Shaping a nanobody against Dictyostelia LAMTOR4

The target is the Dictyostelia homolog of LAMTOR4, a subunit of the Ragulator complex. The site runs along one face of a helix and spreads onto neighbouring loops and strands.

Target sequence: MSAPDILKDFKGSLTIEQDGSISSASGILQESFYNNKEFASTIISMLHDVNKITSSNNQEFKRMTVSFSEQTFIVTAIGTKIYVVVQ

Starting nanobody: QVKLQESGGGLVQPGGSLRLSCASSVPISNFYLLGWYRQAPGKQRELVAGIYLFDRTSYADSVKGRFTISRDDAKNTVFLQMNSLTTEDTAVYYCNARRATSRGIEEYWGQGTQVTVSS

Structure prediction before any mutation:
């Protein structure tokens, strides 16, 4: 398997601002279950808990990956923005 | 209940320094965002400085290089060190903190502390 064949299309994306608002949404993440304040605040809450873990062991956060049988969510934090993509 | 109390404001000459403190009634580790806002007469409240997830900081362009936000979790306190003050820094300064839950964002404000930069 070549490296290009490993690359996957994203099924959707979300951008969450530091105040919890969603500034962009695409693909399946445009659906109301994902494109809402409760989902955004859940993501922030999860990252806050990860922050407590990384702070206690002095490691740099890179990304959080949550895998289900049919979907994988990848969450990154760059600056004051949070990016969610689904594979 | 969460209470935030600012202190350290006052009257200062241009070029001077002040250090603002914001004491929290609960551990500041409960918040994913800690910040300072200010509001001058006739203007909208604006973000001055914030500490976000993973200790990332942000500053308004007008204060970069002069102001420093910091936190002391043991003291449940957030600080704003303000150096090289000008009359345009005159405003009420507010402490802000945010906590995230599965139901939404909880936002808390202090009462504000006046900073006046005048000859």

Every structure and binding outcome here is a prediction, with no measurement behind it. Residues are numbered sequentially along each chain, not by an antibody scheme. Each step alters the template, the best design so far. Edited residues always belong to the nanobody's binding loops, CDR1 to CDR3, and the partners they touch belong to the target.

1. S102 in CDR3 only brushes the target's E38, S41 and T42. Does S102L make a better binder? No, it is predicted to be far poorer, and it is dropped. No reliable bound arrangement emerges, so contacts cannot explain the loss, though a larger, greasy side chain may suit this polar patch badly.

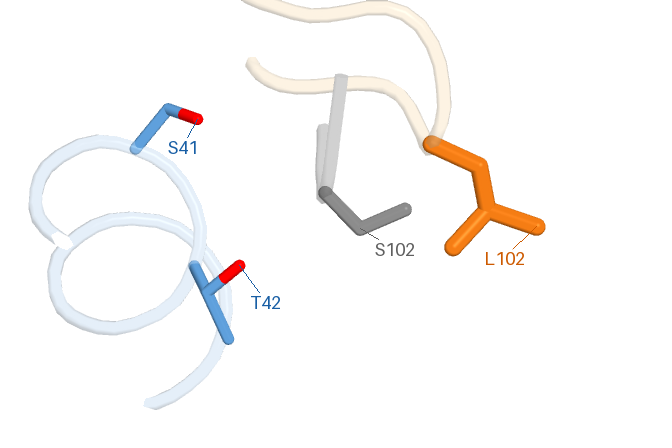
S102L laid onto the earlier pose, with the old side chain gray, the new one orange and target S41 and T42 blue. In every panel, a dashed line is a polar contact in that particular model; the discussion ignores those that don't recur across predictions.

2. Y52 in CDR2 rests against target Q18 and T80. Does Y52F leave binding unchanged? No, predicted binding goes up, and F52 enters the template. The ring keeps both partners and adds target I82. Shedding the hydroxyl probably lets it settle against that nonpolar side chain.

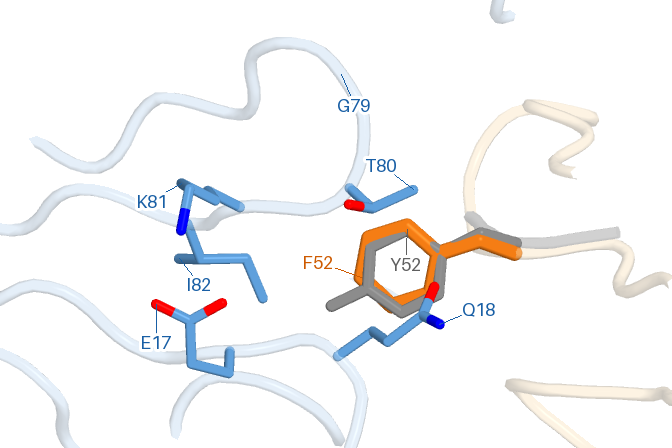
Y52F beside target Q18, T80 and I82.

3. L33 in CDR1 leans on target Q18, and G104 in CDR3 makes a backbone hydrogen bond to target S41. What is the net effect of L33F with G104R? Essentially none is predicted, so the template stands. Both contacts persist, and binder S102 gains a backbone bond to target T42. Arginine may be tolerated because the bond at 104 needs no particular side chain.

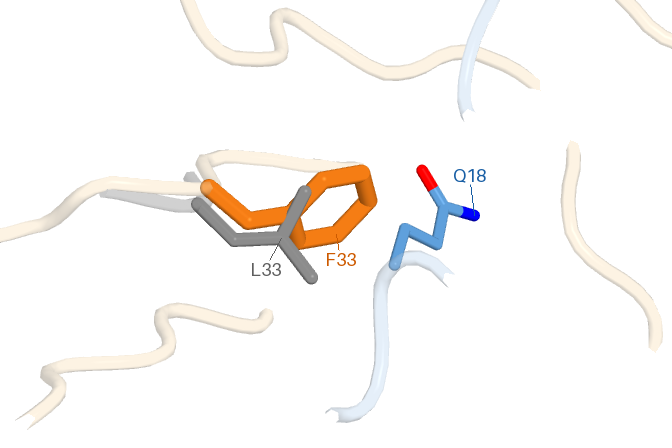
L33F beside target Q18.

4. F54 in CDR2 lies against target N51, F61 and A77, with a backbone bond to N51, while T101 in CDR3 has one to target S41. Does F54L with T101Q improve on the template? No, modelled binding is much weaker, and neither edit stays. Q101 keeps its bond, but L54 loses A77 and the bond to N51, although binder L53 gains target I82. Leucine may underfill the ring's space, but the two edits cannot be separated.

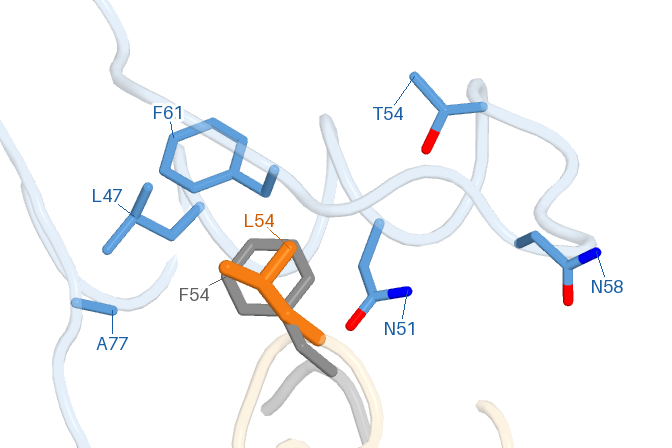
F54L among target N51, F61 and A77.

5. Y32 in CDR1 lies on target I44 and H48 and hydrogen-bonds to the Q18 backbone; T101 bonds to target S41. Is binding the same after Y32D with T101N? No, the prediction falls steeply, and the template stays. N101 keeps its bond and D32 still touches the helix, but the Q18 link disappears, as do the backbone bonds from binder F31 and F54. Aspartate is probably too short to span helix and loop.

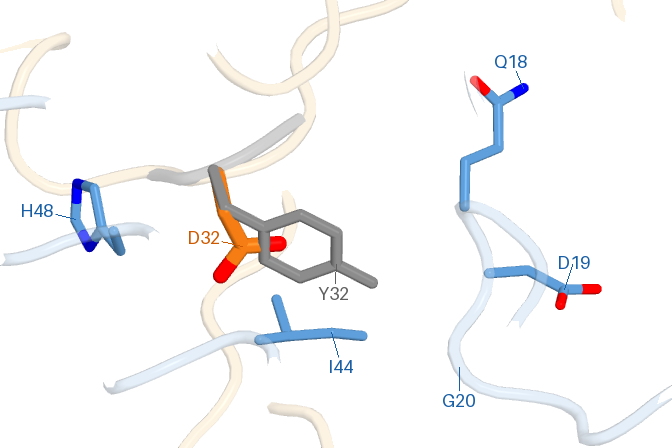
Y32D near target Q18, I44 and H48.

6. F52 touches target Q18, T80 and I82, while R56 in CDR2 lies along target A77 and G79 and bonds to the A77 backbone. What do F52N and R56K do overall? They bring a predicted loss and are left out. N52 makes little contact, and K56 retains only G79. Lost nonpolar packing and the lost arginine bond could both contribute.

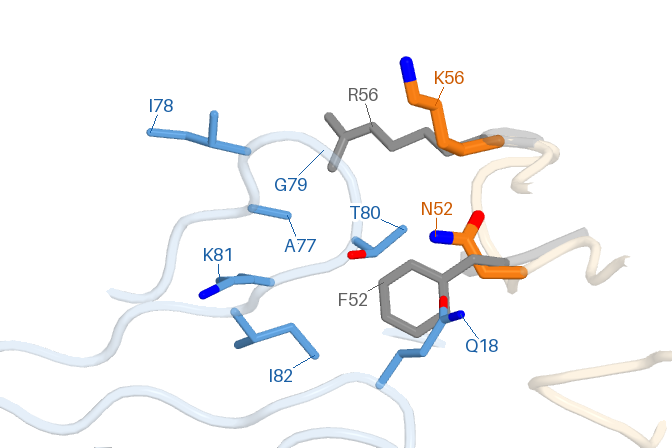
F52N and R56K near target Q18, A77, G79 and T80.

7. Y32 links target Q18 to I44 and H48, whereas S102 just skims the helix. Is the version with Y32G and S102Y a better binder? No, it is expected to be far poorer and is discarded. The model cannot place it on the target with confidence. Removing the bridging ring or adding bulk at 102 could each be responsible.

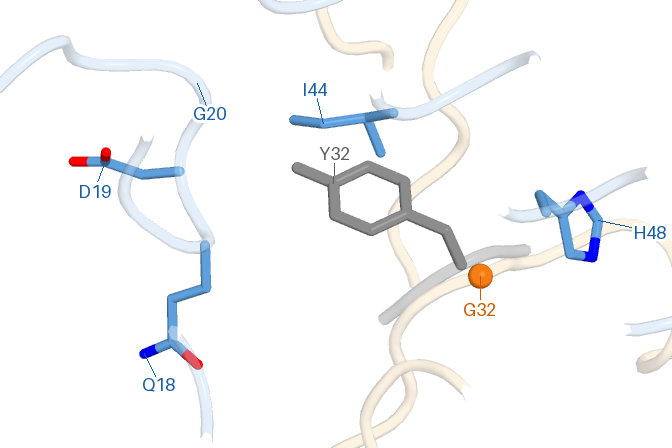
Y32G with target Q18, I44 and H48.

8. F31 in CDR1 has a backbone bond to target H48, and F54 engages target N51, F61 and A77. Does binding hold steady under F31L with F54L? No, computed binding drops, so both phenylalanines remain. L31 scarcely reaches H48 and L54 keeps only F61, despite extra packing by binder L53. Both pairs containing F54L lose, which suggests that the ring matters without isolating it.

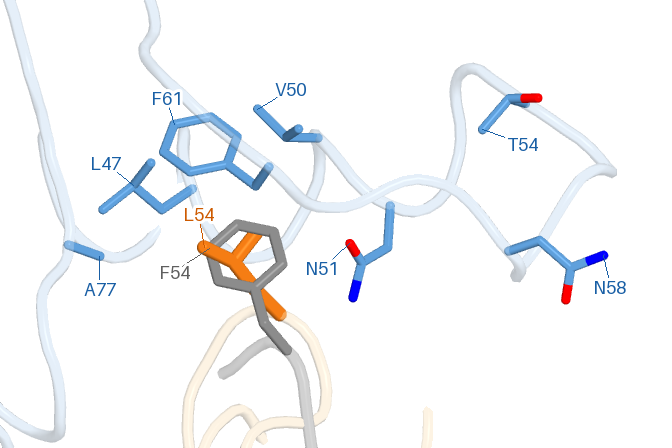
F54L with target V50, N51, F61 and A77.

9. Y32 reaches from the target helix to the Q18 backbone, and T101 holds target S41. Where do Y32Q and T101N leave binding? At a large predicted loss, so the template is kept. Q32 packs against I44 and H48 and bonds to H48, but misses Q18, and binder F31 and F54 again lose their backbone bonds. Tyrosine's reach seems valuable, although both this step and step 5 include T101N, which keeps its bond but may share the blame.

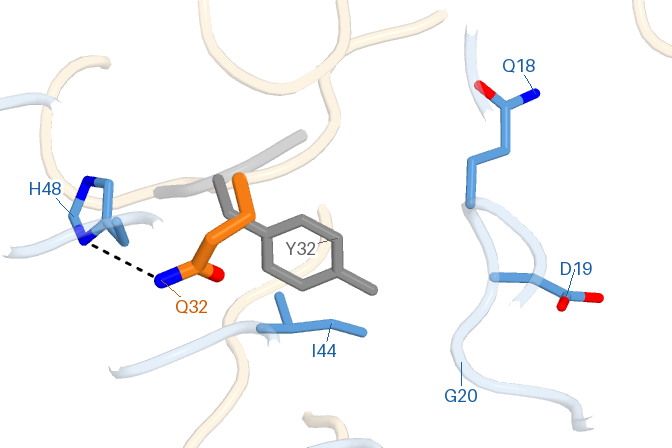
Y32Q beside target Q18, I44 and H48.

10. I105 in CDR3 sits against target S41. Does I105M bind better than the template? No, the two are predicted to be on par, and isoleucine stays. Methionine keeps S41 and also reaches target I44. The cost of ordering a flexible side chain may cancel the added contact.

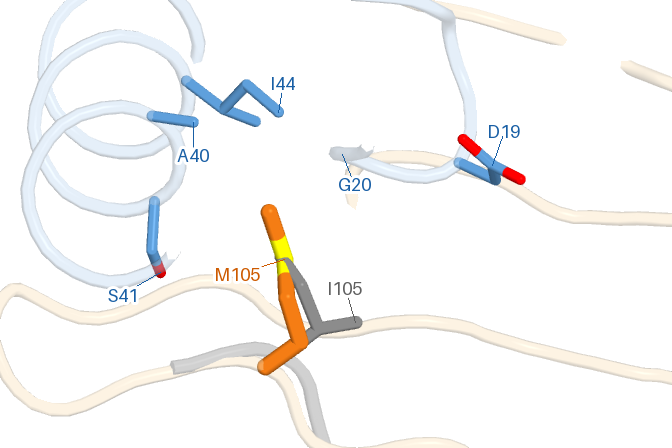
I105M near target S41 and I44.

11. In CDR1, N30 grazes target H48 and L33 rests on target Q18. Do N30D and L33W leave binding as it is? No, modelled binding rises, and both join the template. D30 remains peripheral, W33 lies on Q18, and binder R98 gains a hydrogen bond to Q18. The broad indole may help position that glutamine, though neither edit can be credited alone.

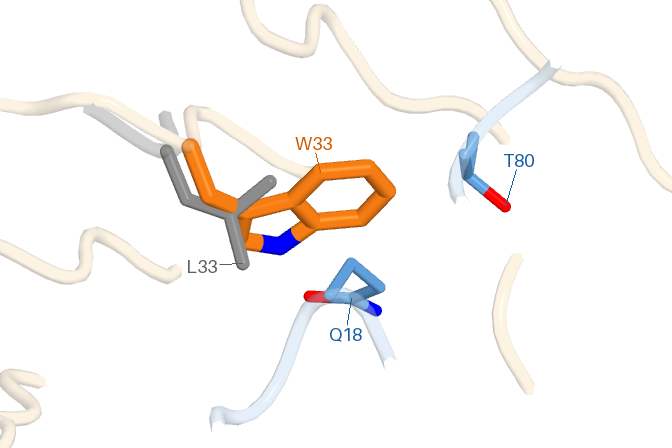
L33W with target Q18 and T80.

12. F52 meets target Q18, T80 and I82, and T101 has its backbone bond to target S41. What is the net result of F52L with T101V? A loss in predicted binding, so neither is adopted. L52 keeps T80 and I82 but leaves Q18, V101 loses its bond, and binder R98 no longer bonds to Q18. The pair appears to loosen two separate parts of the interface.

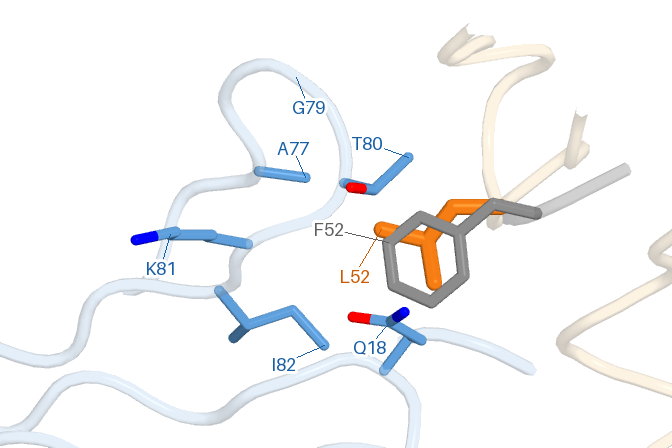
F52L near target Q18, T80 and I82.

13. With F52 still spanning target Q18, T80 and I82, is F52N alone an improvement? No, it is a poorer binder in the prediction, and F52 stays. N52 only grazes target Q18 and G79. Binder F54 and R56 lose their hydrogen bonds, while binder L53 and D55 gain bonds to target N51. New polar contacts apparently cannot replace a large nonpolar side chain here.

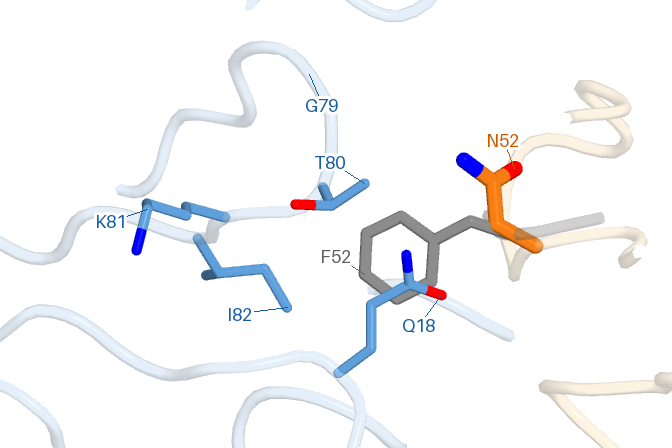
F52N with target Q18, G79, T80 and I82.

14. R56 touches target A77 and bonds to its backbone; R98 in CDR3 bonds to target Q18 and lies against D19. Is binding unaffected by R56H with R98K? No, it is predicted to go up, and both edits are carried forward. H56 rests on target G79 instead of A77, and K98 keeps the arginine's contacts. The contacts do not explain the gain or show which edit supplies it.

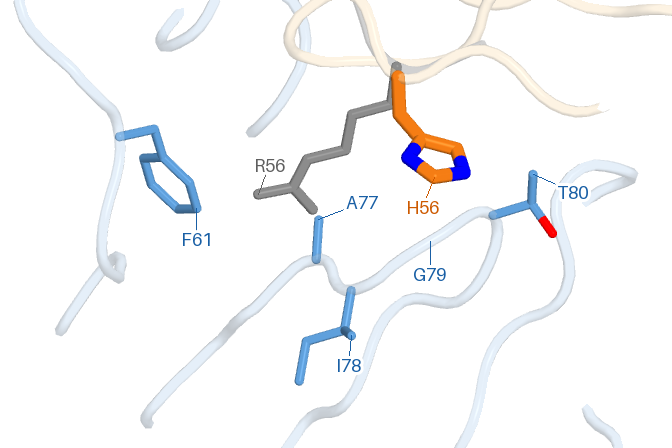
R56H near target A77 and G79.

15. F52 covers target Q18, T80 and I82, and its neighbour L53 presses on target L47 and H48. What follows from F52W with L53T? A large net loss in computed binding, leaving the template unchanged. W52 keeps its partners and adds a bond to the target's G79 backbone, while T53 trades its packing for a bond to H48. Losing leucine's nonpolar contact is a plausible cause, though tryptophan's bulk may also cost something.

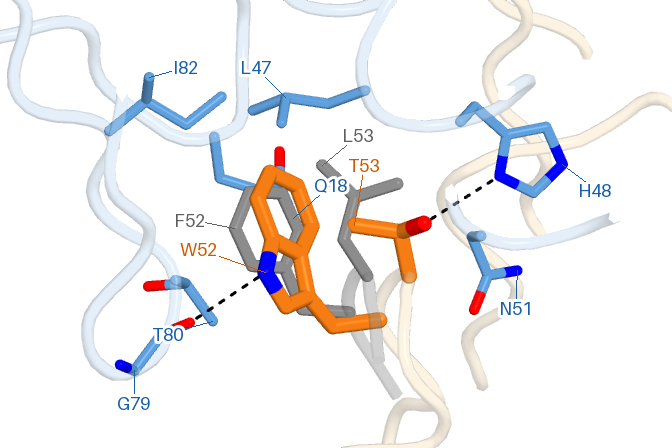
F52W and L53T among target L47, H48, G79 and I82.

16. F52 contacts target Q18, T80 and I82, and F54 now nestles among target L47, V50, N51, F61 and A77. Does F52L with F54I beat the template? No, it is expected to bind more weakly and is set aside. L52 touches only target T80 and K81. I54 keeps its backbone bond to N51 but shifts toward target H48, K52 and S55, suggesting that it fits the hydrophobic pocket less well than a ring.

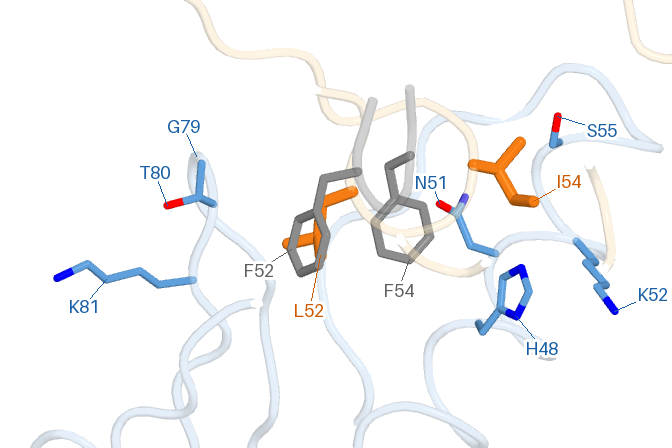
F54I and F52L with target N51, K52, T80 and K81.

17. H56 rests on target G79, near the patch that F52 covers. Do F52N and H56R leave binding level? No, predicted binding falls sharply, and both are rejected. R56 forms a salt bridge with target E60, but N52 hardly touches anything, and binder F54 and K98 lose their hydrogen bonds. Step 13 suggests that F52N accounts for at least part of the fall.

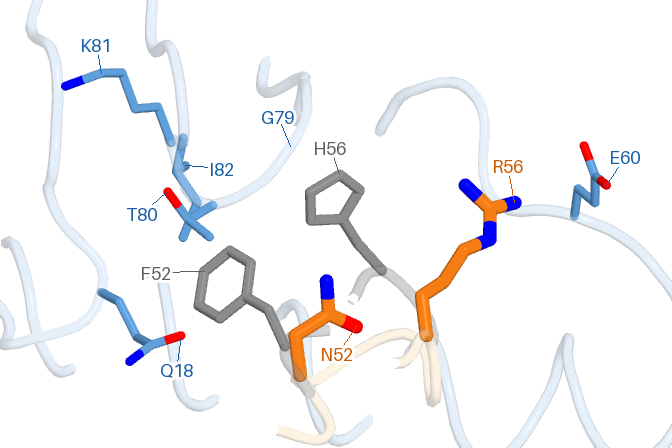
F52N and H56R near target Q18, E60 and G79.

18. S29 in CDR1 makes a backbone bond to target H48, and F52 lies on target Q18, T80 and I82. What is the balance after S29A with F52M? No appreciable change is predicted, so the template holds. A29 keeps the bond, and M52 retains Q18 and T80 without I82. Long, nonpolar methionine seems able to stand in for the ring.

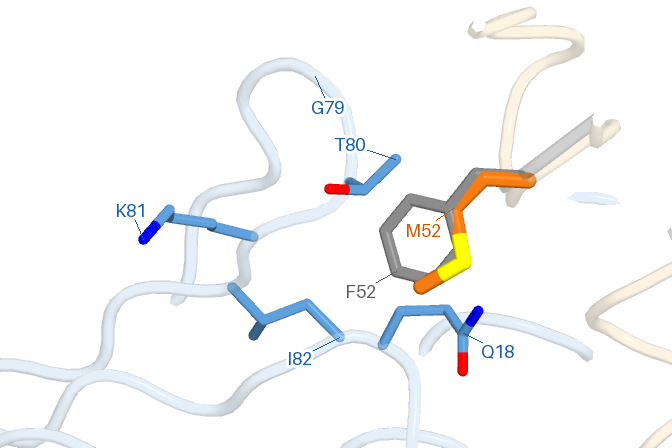
F52M beside target Q18, T80 and I82.

19. F52 spans target Q18, T80 and I82, and H56 meets target G79. Does F52V with H56D give a better binder? No, the modelled binder is poorer, and neither edit is kept. V52 reaches only T80, and D56 all but loses G79. Both replacements are probably too short to maintain the packing.

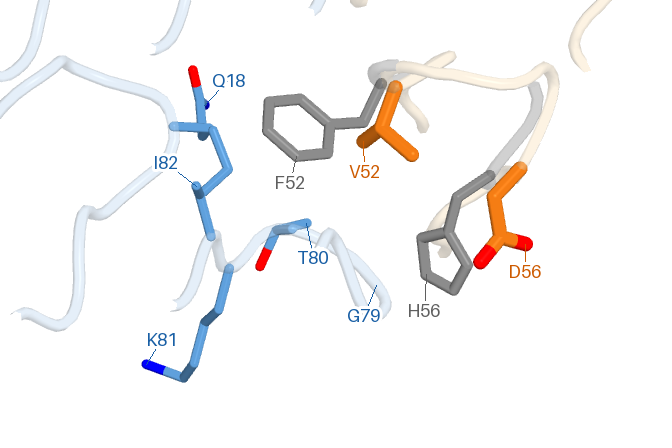
F52V and H56D with target G79 and T80.

The best design carries N30D, L33W, Y52F, R56H and R98K. It is predicted to bind far better than the starting nanobody, with a confidently modelled interface.

Final sequence: QVKLQESGGGLVQPGGSLRLSCASSVPISDFYWLGWYRQAPGKQRELVAGIFLFDHTSYADSVKGRFTISRDDAKNTVFLQMNSLTTEDTAVYYCNAKRATSRGIEEYWGQGTQVTVSS

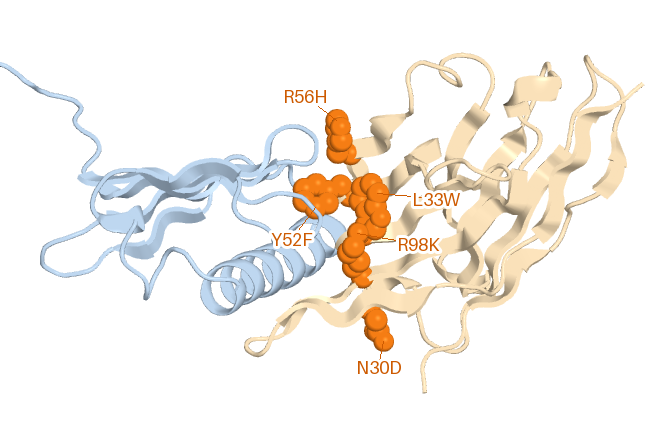
The whole final complex, with the target pale blue, the binder pale orange and side chains that differ from the start as orange spheres.

What, then, does this target want? The predictions favor a nonpolar core in CDR2: binder F52 across target Q18, T80 and I82, binder L53 against target L47 and H48, and binder F54 in the pocket by target F61 and A77. The evidence is firmest at 52, where single edits put phenylalanine above both tyrosine and asparagine. Methionine there appears tolerable.

Around that core, they favor binder Y32 bridging the helix and the target's Q18 loop, with binder W33 and K98 also engaging Q18. The gains come in pairs, W33 with D30 and K98 with H56. Binder positions 29, 31, 101 and 104 hold target H48 and S41 through backbone bonds, with some apparent freedom of side chain at 29 and 104.

The predictions disfavor leucine at binder position 102 and asparagine at 52. Less certainly, since those edits come in pairs, they also discourage replacing the rings at 32 and 54, making 53 polar or changing T101. An added hydrogen bond or salt bridge does not rescue predicted binding in the designs that give up the core packing.